Nanobody mutations against a Xanthomonadales DUF2917 protein

A lone tryptophan stands out in the site studied here, on a DUF2917 domain-containing protein from Xanthomonadales. The site consists mostly of loops, rich in small and charged residues, along with a short stretch of strand.

Target sequence, possibly one domain of the protein: MGLSDAPIASRAKGTISGWEPGTEFSLENGQVWKVLKGKLRLDSPRESPEIRVVPGIAGRWFLEVDPELPKARVYRID

Starting nanobody (VHH): QVQLQESGGGLVQAGGSLRLSCTASGRTDSINLVGWFRQAPGKDREFVAAILWSSDSSDNAGSVKGRFTISRDNAKNTVYLQMNSLKPEDTAVYYCAALRSFGLFSTDNIDYWGQGTQVTVSS

Backbone model:
């Protein structure tokens, strides 16, 4: 479990319309996260949305734009 | 290659309205998002609004919500920025911008920029 790691919350630096493998999320906290798995087209663009990056099992990380939508599996690249 | 051409800028009194146009030509089938940034003298470019190229779904910066509306005309490959209730602080060069991918719609990530059109709002 990733219970020793806290979720990260920060706004995206810009407007997003979705993601696919290779999409990079630059956050206002200075972190950059890259999509490893997952593809989603948002029904509308979102200006500087609040992003949550939450720990999963086996050292995995998941990026959440909206709690009601699928998460993307991501890894930190900065 | 995509070319973007802005028009509709000018001088207007505070409280007035202007409509900016941005016409895209070239490989426009590759565009995912199109929108507007602006740059006031001595400041960085800042996001104003964006719309999906393939639909009417859009979002605006908080500072212009309720006053500016972005829209598109599919048949003319044109995006509009309707600017109402203009204030002197809206004075800036307005740039059309287009992005082909799902990346962030941000100044350092834009694929194509227009040349800009000046908007000046007098008191």
């Amino acid at each position: 479990m990733g219970l020793s790691d806290a979720p990260i919350a920060s706004r995206a630096k810009g407007t997003i319309s979705g993601w696919e493998p290779g999409t990079e999320f630059s956050l206002e906290n200075g972190q950059v996260w890259k999509v490893l798995k997952g593809k989603l087209r948002l029904d509308s663009p979102r200006e500087s949305p609040e992003i949550r990056v939450v720990p999963g099992i086996a050292g995995r990380w998941f990026l959440e734009v909206d709690p009601e939508l699928p998460k993307a599996r991501v890894y930190r690249i900065d | 290659q995509v070319q973007l051409q802005e028009s509709g800028g000018g001088l207007v009194q505070a409280g007035g309205s202007l409509r900016l146009s941005c016409t895209a030509s070239g490989r426009t089938d590759s565009i995912n998002l199109v929108g507007w940034f602006r740059q006031a003298p001595g400041k960085d470019r800042e996001f104003v609004a964006a719309i999906l190229w393939s639909s009417d779904s859009s979002d605006n910066a908080g500072s212009v919500k309720g006053r500016f509306t972005i829209s598109r005309d599919n048949a003319k490959n044109t995006v509009y920025l309707q600017m109402n209730s203009l204030k002197p602080e809206d004075t800036a060069v307005y740039y059309c911008a287009a992005l082909r991918s799902f990346g962030l719609f941000s100044t350092d990530n834009i694929d194509y920029w227009g040349q800009g059109t000046q908007v000046t709002v007098s008191s």

All structures and binding effects here, however plausible, are computed predictions and have not been measured. Residues are numbered sequentially along each chain, not by an antibody scheme.

At the start, the binder's CDR3 loop lays Phe102, Leu104 and Phe105 against the target surface around Trp19, Ile16 and Thr15. CDR1 meets target Ser17 and Pro45, CDR2 follows the target loop from Asp43 to Glu47, and framework Phe47 rests on target Thr15 and Glu47. Each candidate is made from the current lead and compared with it.

1. Q: What do S54D/R100P, in CDR2 and CDR3, do to the starting design? A: The modelled interface improves, and this candidate becomes the current lead. Neither original residue has a lasting contact with the target, nor does Pro100, while Asp54 just reaches target Arg41. Charge attraction may help, or proline may stiffen CDR3, but this pair alone cannot separate the two.

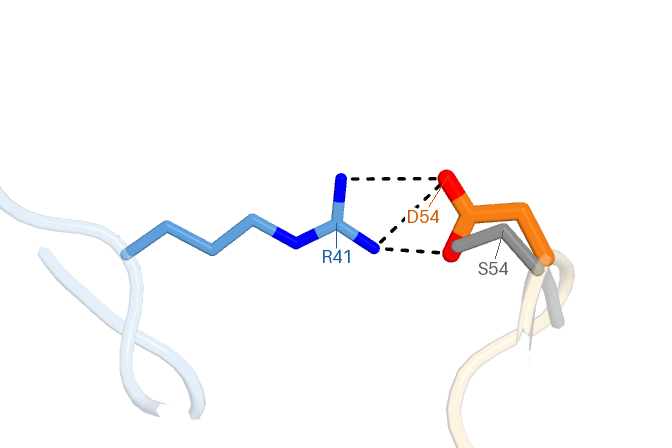
S54D beside target Arg41, with the old side chain in gray, the new one in orange and the target in blue. Only one of the repeated predictions is pictured each time, with dashes for its possible hydrogen bonds; some don't hold up in repeat predictions, and the text doesn't count them.

2. Q: How does D54Y/G103V, in the same two loops, fare? A: It is expected to be a far weaker binder, with no reliable placement on the target. Tyrosine removes the negative charge near target Arg41. Binder Gly103 skims target Thr15, Ile16, Gly18 and Thr23, so a branched valine may be crowded there. Either mutation could be responsible.

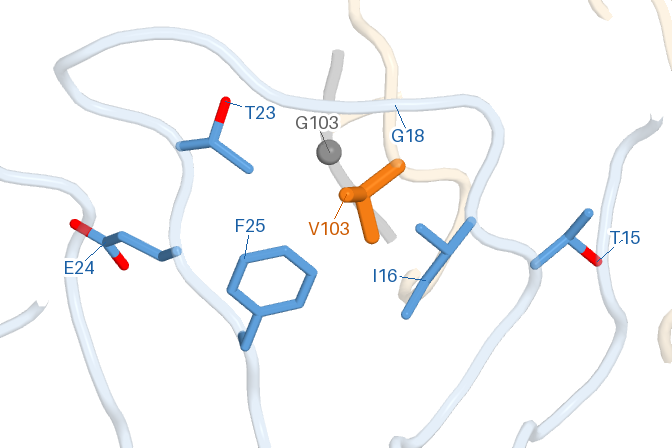
G103V among target Thr15, Ile16, Gly18 and Thr23.

3. Q: What happens when CDR3 takes F102R/L104I? A: The pair is predicted to destabilize the complex severely, leaving its geometry uncertain. In the current lead, Phe102 lies against target Ser17 through Glu20 and Arg41, while Leu104 nestles among target Lys13, Gly14, Ile16, Phe25 and Ser26. Arginine would bring like charge toward Arg41, and isoleucine branches closer to the backbone. Either might spoil the fit.

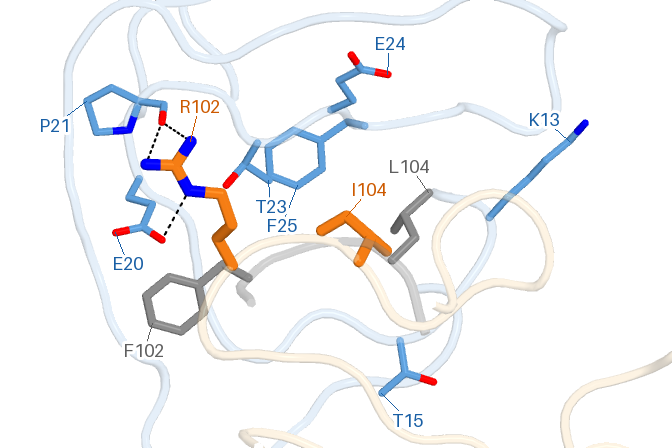
F102R/L104I with target Lys13, Thr15, Glu20 and Phe25.

4. Q: What if D54S restores the original serine in CDR2? A: The reversal is predicted to diminish binding, so Asp54 stays. Both side chains only graze target Arg41, so direct contacts do not explain the difference. With Pro100 unchanged, however, the comparison isolates a benefit from aspartate, probably electrostatic attraction, which can act without close contact.

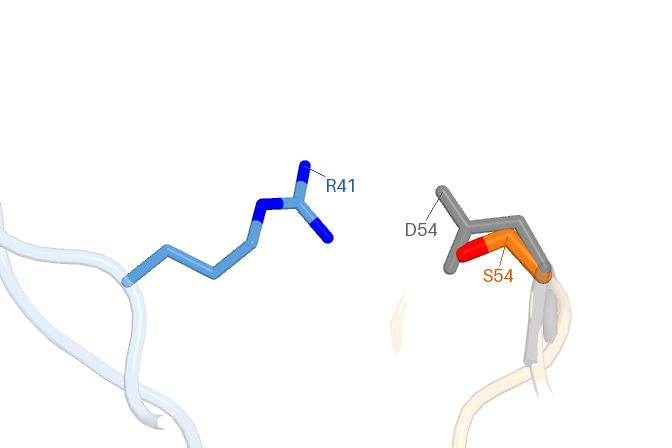
D54S next to target Arg41.

5. Q: How does the single CDR2 mutation A50V turn out? A: The modelled interface deteriorates sharply. Binder Ala50 lightly touches target Thr15 and Pro45, and the valine variant has no dependable bound arrangement. The extra methyl groups may crowd the target or neighbouring binder residues, since a light contact need not mean spare room.

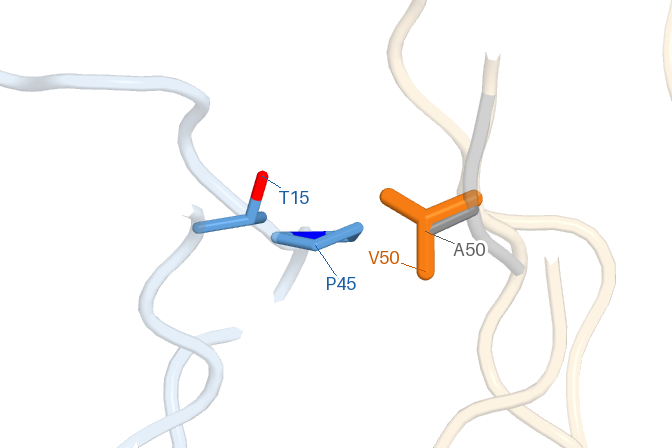
A50V near target Thr15 and Pro45.

6. Q: What comes of N32H/L33I/S58P/G103E, spread over all three CDRs? A: A much weaker binder is expected, and its position on the target is unresolved. In the current lead, Asn32 hydrogen-bonds to target Ser17, Leu33 rests on target Ser17 and Pro45, and Ser58 and Gly103 make only glancing contacts. Reshaping CDR1, restricting CDR2 with proline or squeezing glutamate into the glycine's space could each be costly.

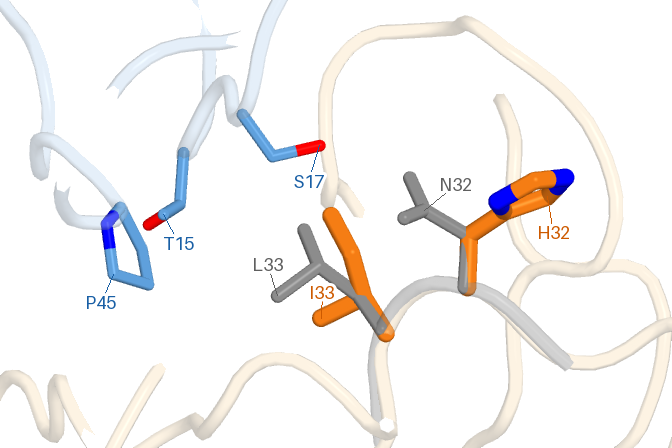
N32H/L33I laid onto the earlier design's pose, with target Thr15, Ser17 and Pro45.

7. Q: What is the effect of L52Q/S57T/L104A/S106D in CDR2 and CDR3? A: These mutations are predicted to diminish binding greatly. Binder Leu52 normally leans on target Pro45, Ser57 hydrogen-bonds to the backbone of target Asp43, and Ser106 brushes target Lys13 and Gly14. Losing hydrophobic surface at binder positions 52 and 104 is a plausible cause, but no trustworthy complex emerges to show it.

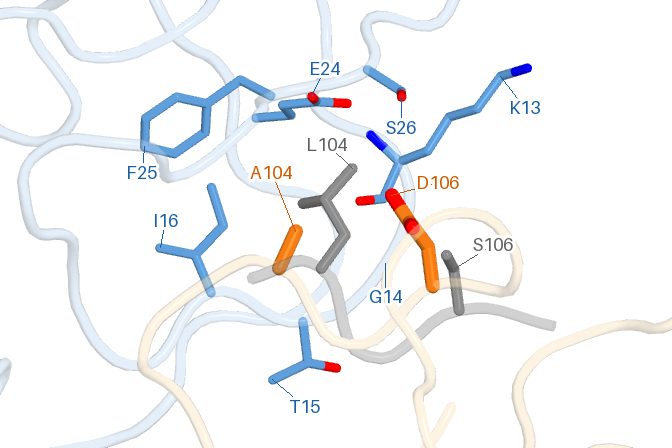
L104A/S106D with target Lys13, Gly14, Ile16 and Phe25.

8. Q: What does L52F do on its own in CDR2? A: It is predicted to stabilize the complex and joins the current lead. Where leucine meets only target Pro45, phenylalanine also reaches Ser17, Arg41, Leu42 and Ser44. The broad ring appears to fill space between two target loops. In this design, target Arg41 also forms a salt bridge with binder Asp54 and a hydrogen bond with binder Asn32.

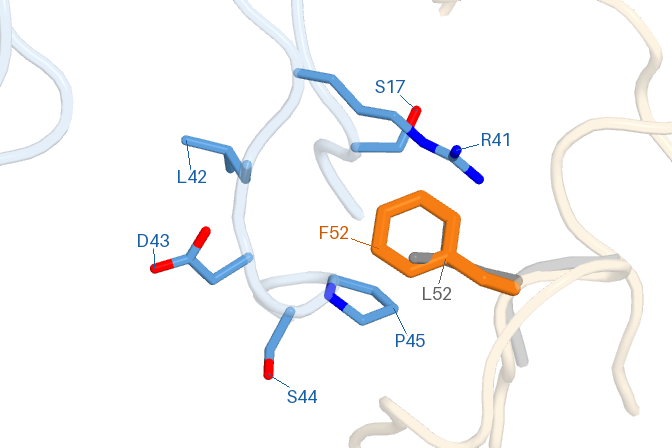
L52F among target Ser17, Arg41, Leu42, Ser44 and Pro45.

9. Q: How does the design respond to S101D in CDR3? A: Predicted binding is essentially unchanged, and the current lead keeps Ser101. Serine and aspartate alike make only faint contact with target Ser17, so the added charge seems to find neither a partner nor an obstacle.

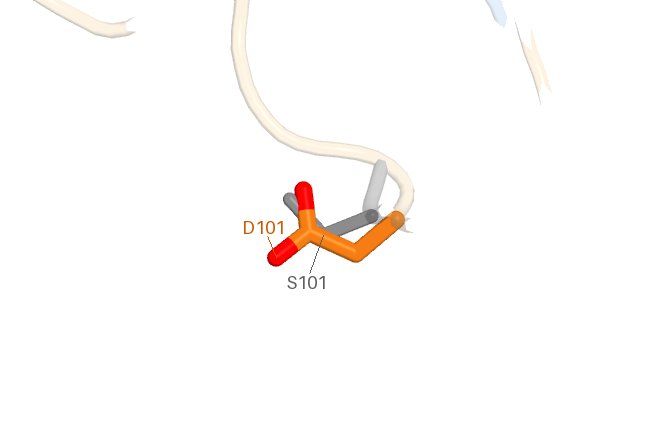
S101D, with no target residue close enough to be drawn.

10. Q: What about L104Q/S106T, further along CDR3? A: The modelled interface holds about level, and the pair is not adopted. Gln104 keeps leucine's packing against target Ile16, Phe25 and Ser26, and exchanges that on Lys13 and Gly14 for hydrogen bonds to the Lys13 and Ser26 backbones. Thr106 sits more firmly on target Lys13 than serine does. The cost of taking a polar amide out of water may offset these gains.

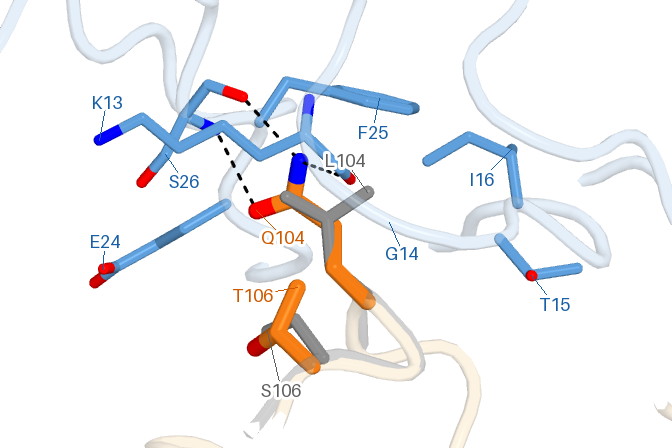
L104Q/S106T with target Lys13, Ile16, Phe25 and Ser26.

11. Q: Where does D54Y/S106G, in CDR2 and CDR3, leave the design? A: It is expected to be a far weaker binder, with no settled binding geometry. Tyrosine cannot keep the salt bridge from binder Asp54 to target Arg41, and glycine may loosen CDR3 near target Lys13. The lost charge fits the D54S result, though its share here is unknown.

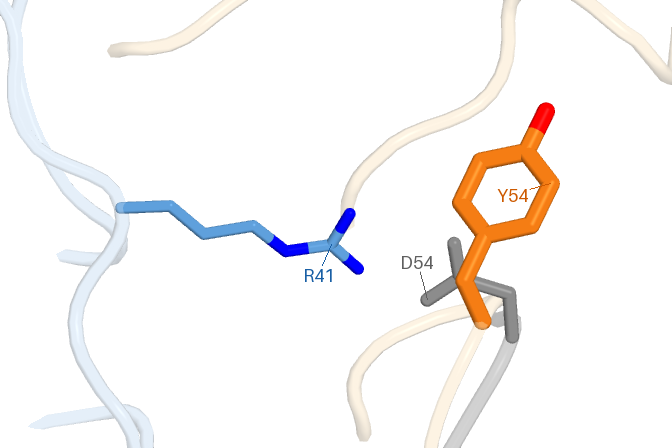
D54Y beside target Arg41.

12. Q: What follows from F52L/S57T/F102R/L104A in those same loops? A: The modelled interface deteriorates drastically, and no clear placement remains. The binder gives up both aromatic rings that meet target Arg41, along with most of the side chain lying against target Ile16 and Phe25. Threonine might also disturb the hydrogen bond to target Asp43. Several losses probably add up.

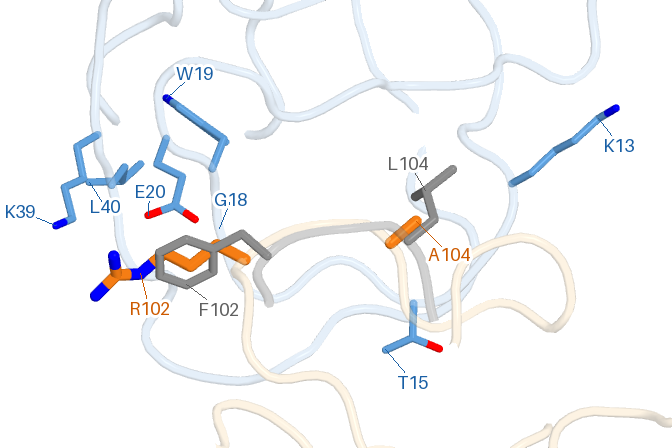
F102R/L104A with target Lys13, Gly18, Trp19 and Glu20.

13. Q: How does L33A/D54T/F102I/F105L, involving every CDR, compare? A: It is predicted to destabilize the complex heavily, and its new contacts cannot be assigned. Alanine shortens the side chain on target Ser17 and Pro45, threonine forfeits the salt bridge, and two rings become aliphatic. Binder Phe105 shares a backbone-to-backbone hydrogen bond with target Thr15. Leucine could keep that bond in principle, but the ring may help position it.

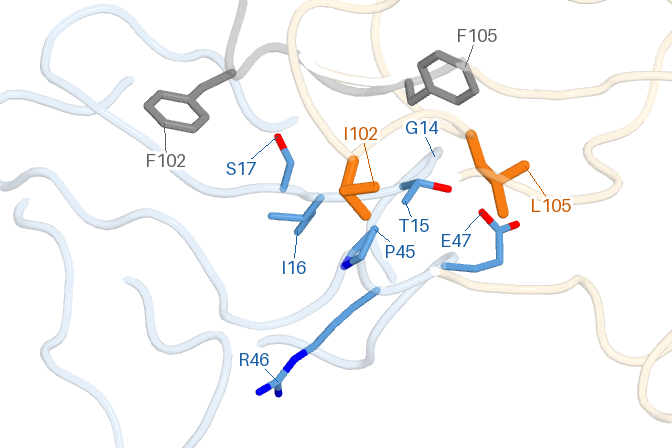
F102I/F105L laid onto the earlier design's pose, with target Thr15, Ser17, Pro45 and Glu47.

14. Q: And N32Y/D54R/F102M/F105A, also across all three CDRs? A: Binding is predicted to diminish steeply, with no convincing complex. Arg54 would face target Arg41 with like charge where the current lead has a salt bridge. Methionine and alanine lack the flat surfaces of the phenylalanines, and tyrosine replaces the binder asparagine that bonds to target Ser17 and Arg41. No single cause can be picked out.

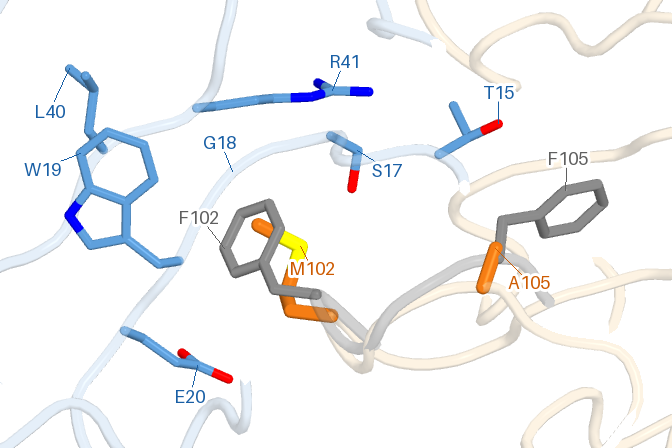
F102M/F105A laid onto the earlier design's pose, with target Thr15, Ser17, Trp19 and Arg41.

15. Q: What results from F52Y/S57D/F102L/S106H in CDR2 and CDR3? A: This candidate is expected to bind much more weakly, and how it would sit is unclear. Tyr52 adds a hydroxyl to a closely surrounded ring, Asp57 would put negative charge beside target Asp43, Leu102 offers less surface to the target's Trp19 loop, and His106 adds bulk near target Lys13. Any of these could contribute.

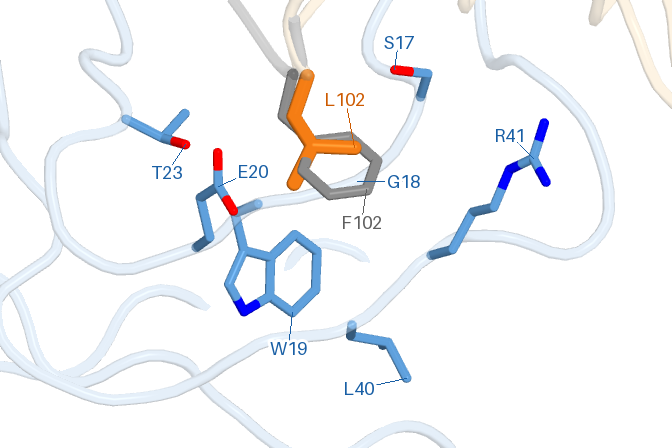
F102L laid onto the earlier design's pose, with target Ser17, Gly18, Trp19, Glu20 and Arg41.

16. Q: How do the same loops take F52V/S58A/F102Y/F105Y? A: The modelled interface deteriorates greatly, leaving no credible arrangement. Valine is probably too short to span target Ser17 and Pro45 as binder Phe52 does, while Ser58 has only slight contacts to lose. The tyrosines keep their rings but add hydroxyls that need room and partners. Their separate effects are unknown.

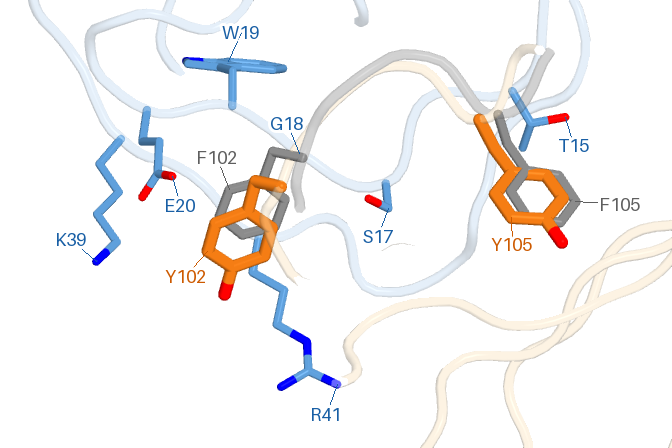
F102Y/F105Y with target Thr15, Trp19, Glu20 and Arg41.

17. Q: What does N32Y/S58T bring to CDR1 and CDR2? A: It is predicted to destabilize the complex markedly. Binder Asn32 hydrogen-bonds to target Ser17 and Arg41, whereas Tyr32 lies against both but bonds only to the Ser17 backbone. Thr58, like serine, just brushes target Ser44 and Pro45. Elsewhere, binder Phe52 loses target Leu42, Phe102 trades target Ser17 for Lys39, and Asp59 gains target Pro45. The bulky tyrosine may be displacing its neighbours, though it is not tested alone.

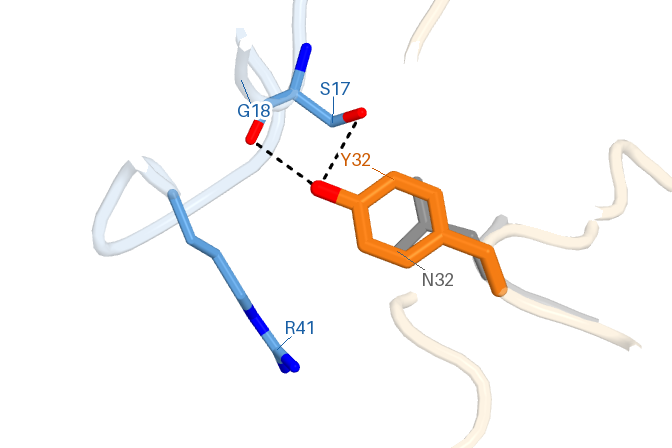
N32Y with target Ser17, Gly18 and Arg41.

18. Q: How does D29S/G103S/L104Q/S106T, in CDR1 and CDR3, fare? A: It is predicted to boost binding and becomes the current lead. Gln104 again hydrogen-bonds to the backbones of target Lys13 and Ser26, and Thr106 rests on Lys13. That pair is neutral in candidate 10, so the gain seems to need D29S, G103S or both, perhaps acting with it. The contacts do not say why: binder position 29 still has no steady partner, and position 103 still only grazes target Thr15.

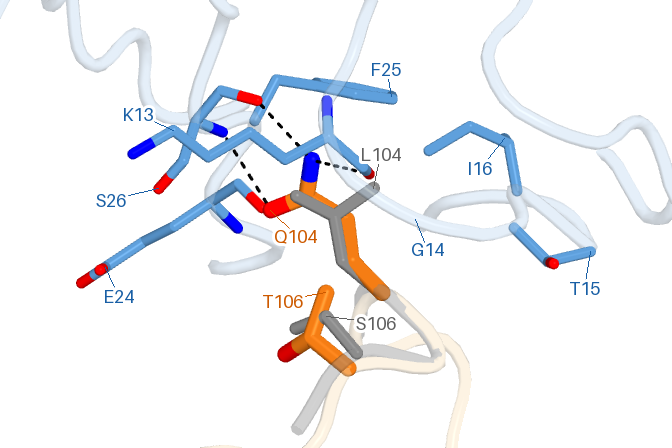
L104Q/S106T beside target Lys13, Gly14, Ile16, Phe25 and Ser26.

Candidate 18 is the best design overall. It carries D29S/L52F/S54D/R100P/G103S/L104Q/S106T and is expected to be a far stronger binder than the starting nanobody, with a confidently modelled interface.

Final sequence: QVQLQESGGGLVQAGGSLRLSCTASGRTSSINLVGWFRQAPGKDREFVAAIFWDSDSSDNAGSVKGRFTISRDNAKNTVYLQMNSLKPEDTAVYYCAALPSFSQFTTDNIDYWGQGTQVTVSS

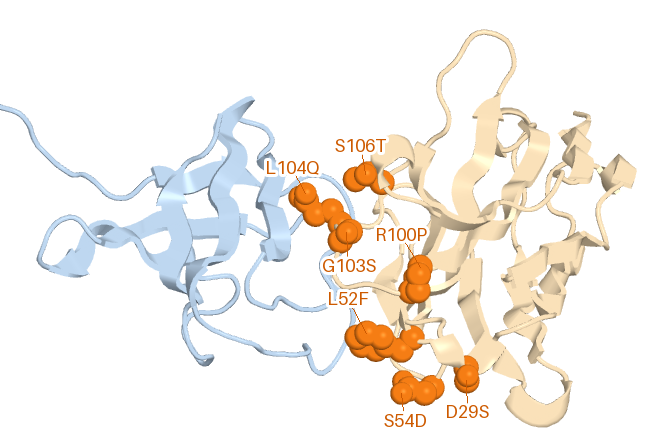
The whole final complex, with the target in pale blue, the binder in pale orange and side chains that differ from the start as orange spheres.

For this target, the predictions favor a binder that surrounds Arg41 and Ser17 with aromatic and polar partners. The clearest evidence supports phenylalanine at binder position 52, spanning two target loops, aspartate at 54, facing target Arg41, and a small alanine at 50. Combined mutations also suggest keeping binder Asn32 for its hydrogen bonds, Leu33 on target Pro45, Phe102 along the target's Trp19 loop and Phe105 on target Thr15.

The target's backbone offers further anchors, at Asp43 for binder Ser57 and at Glu47 for binder Asp59. Binder position 104 appears to need enough length to reach target Ile16 and Phe25, which either leucine or glutamine paired with Thr106 supplies.

The predictions argue against valine at binder position 50 and against losing the negative charge at 54. More tentatively, because these mutations never appear alone, they disfavor rings at 32, side chains larger than serine at 103, alanine at 104 and replacement of either CDR3 phenylalanine.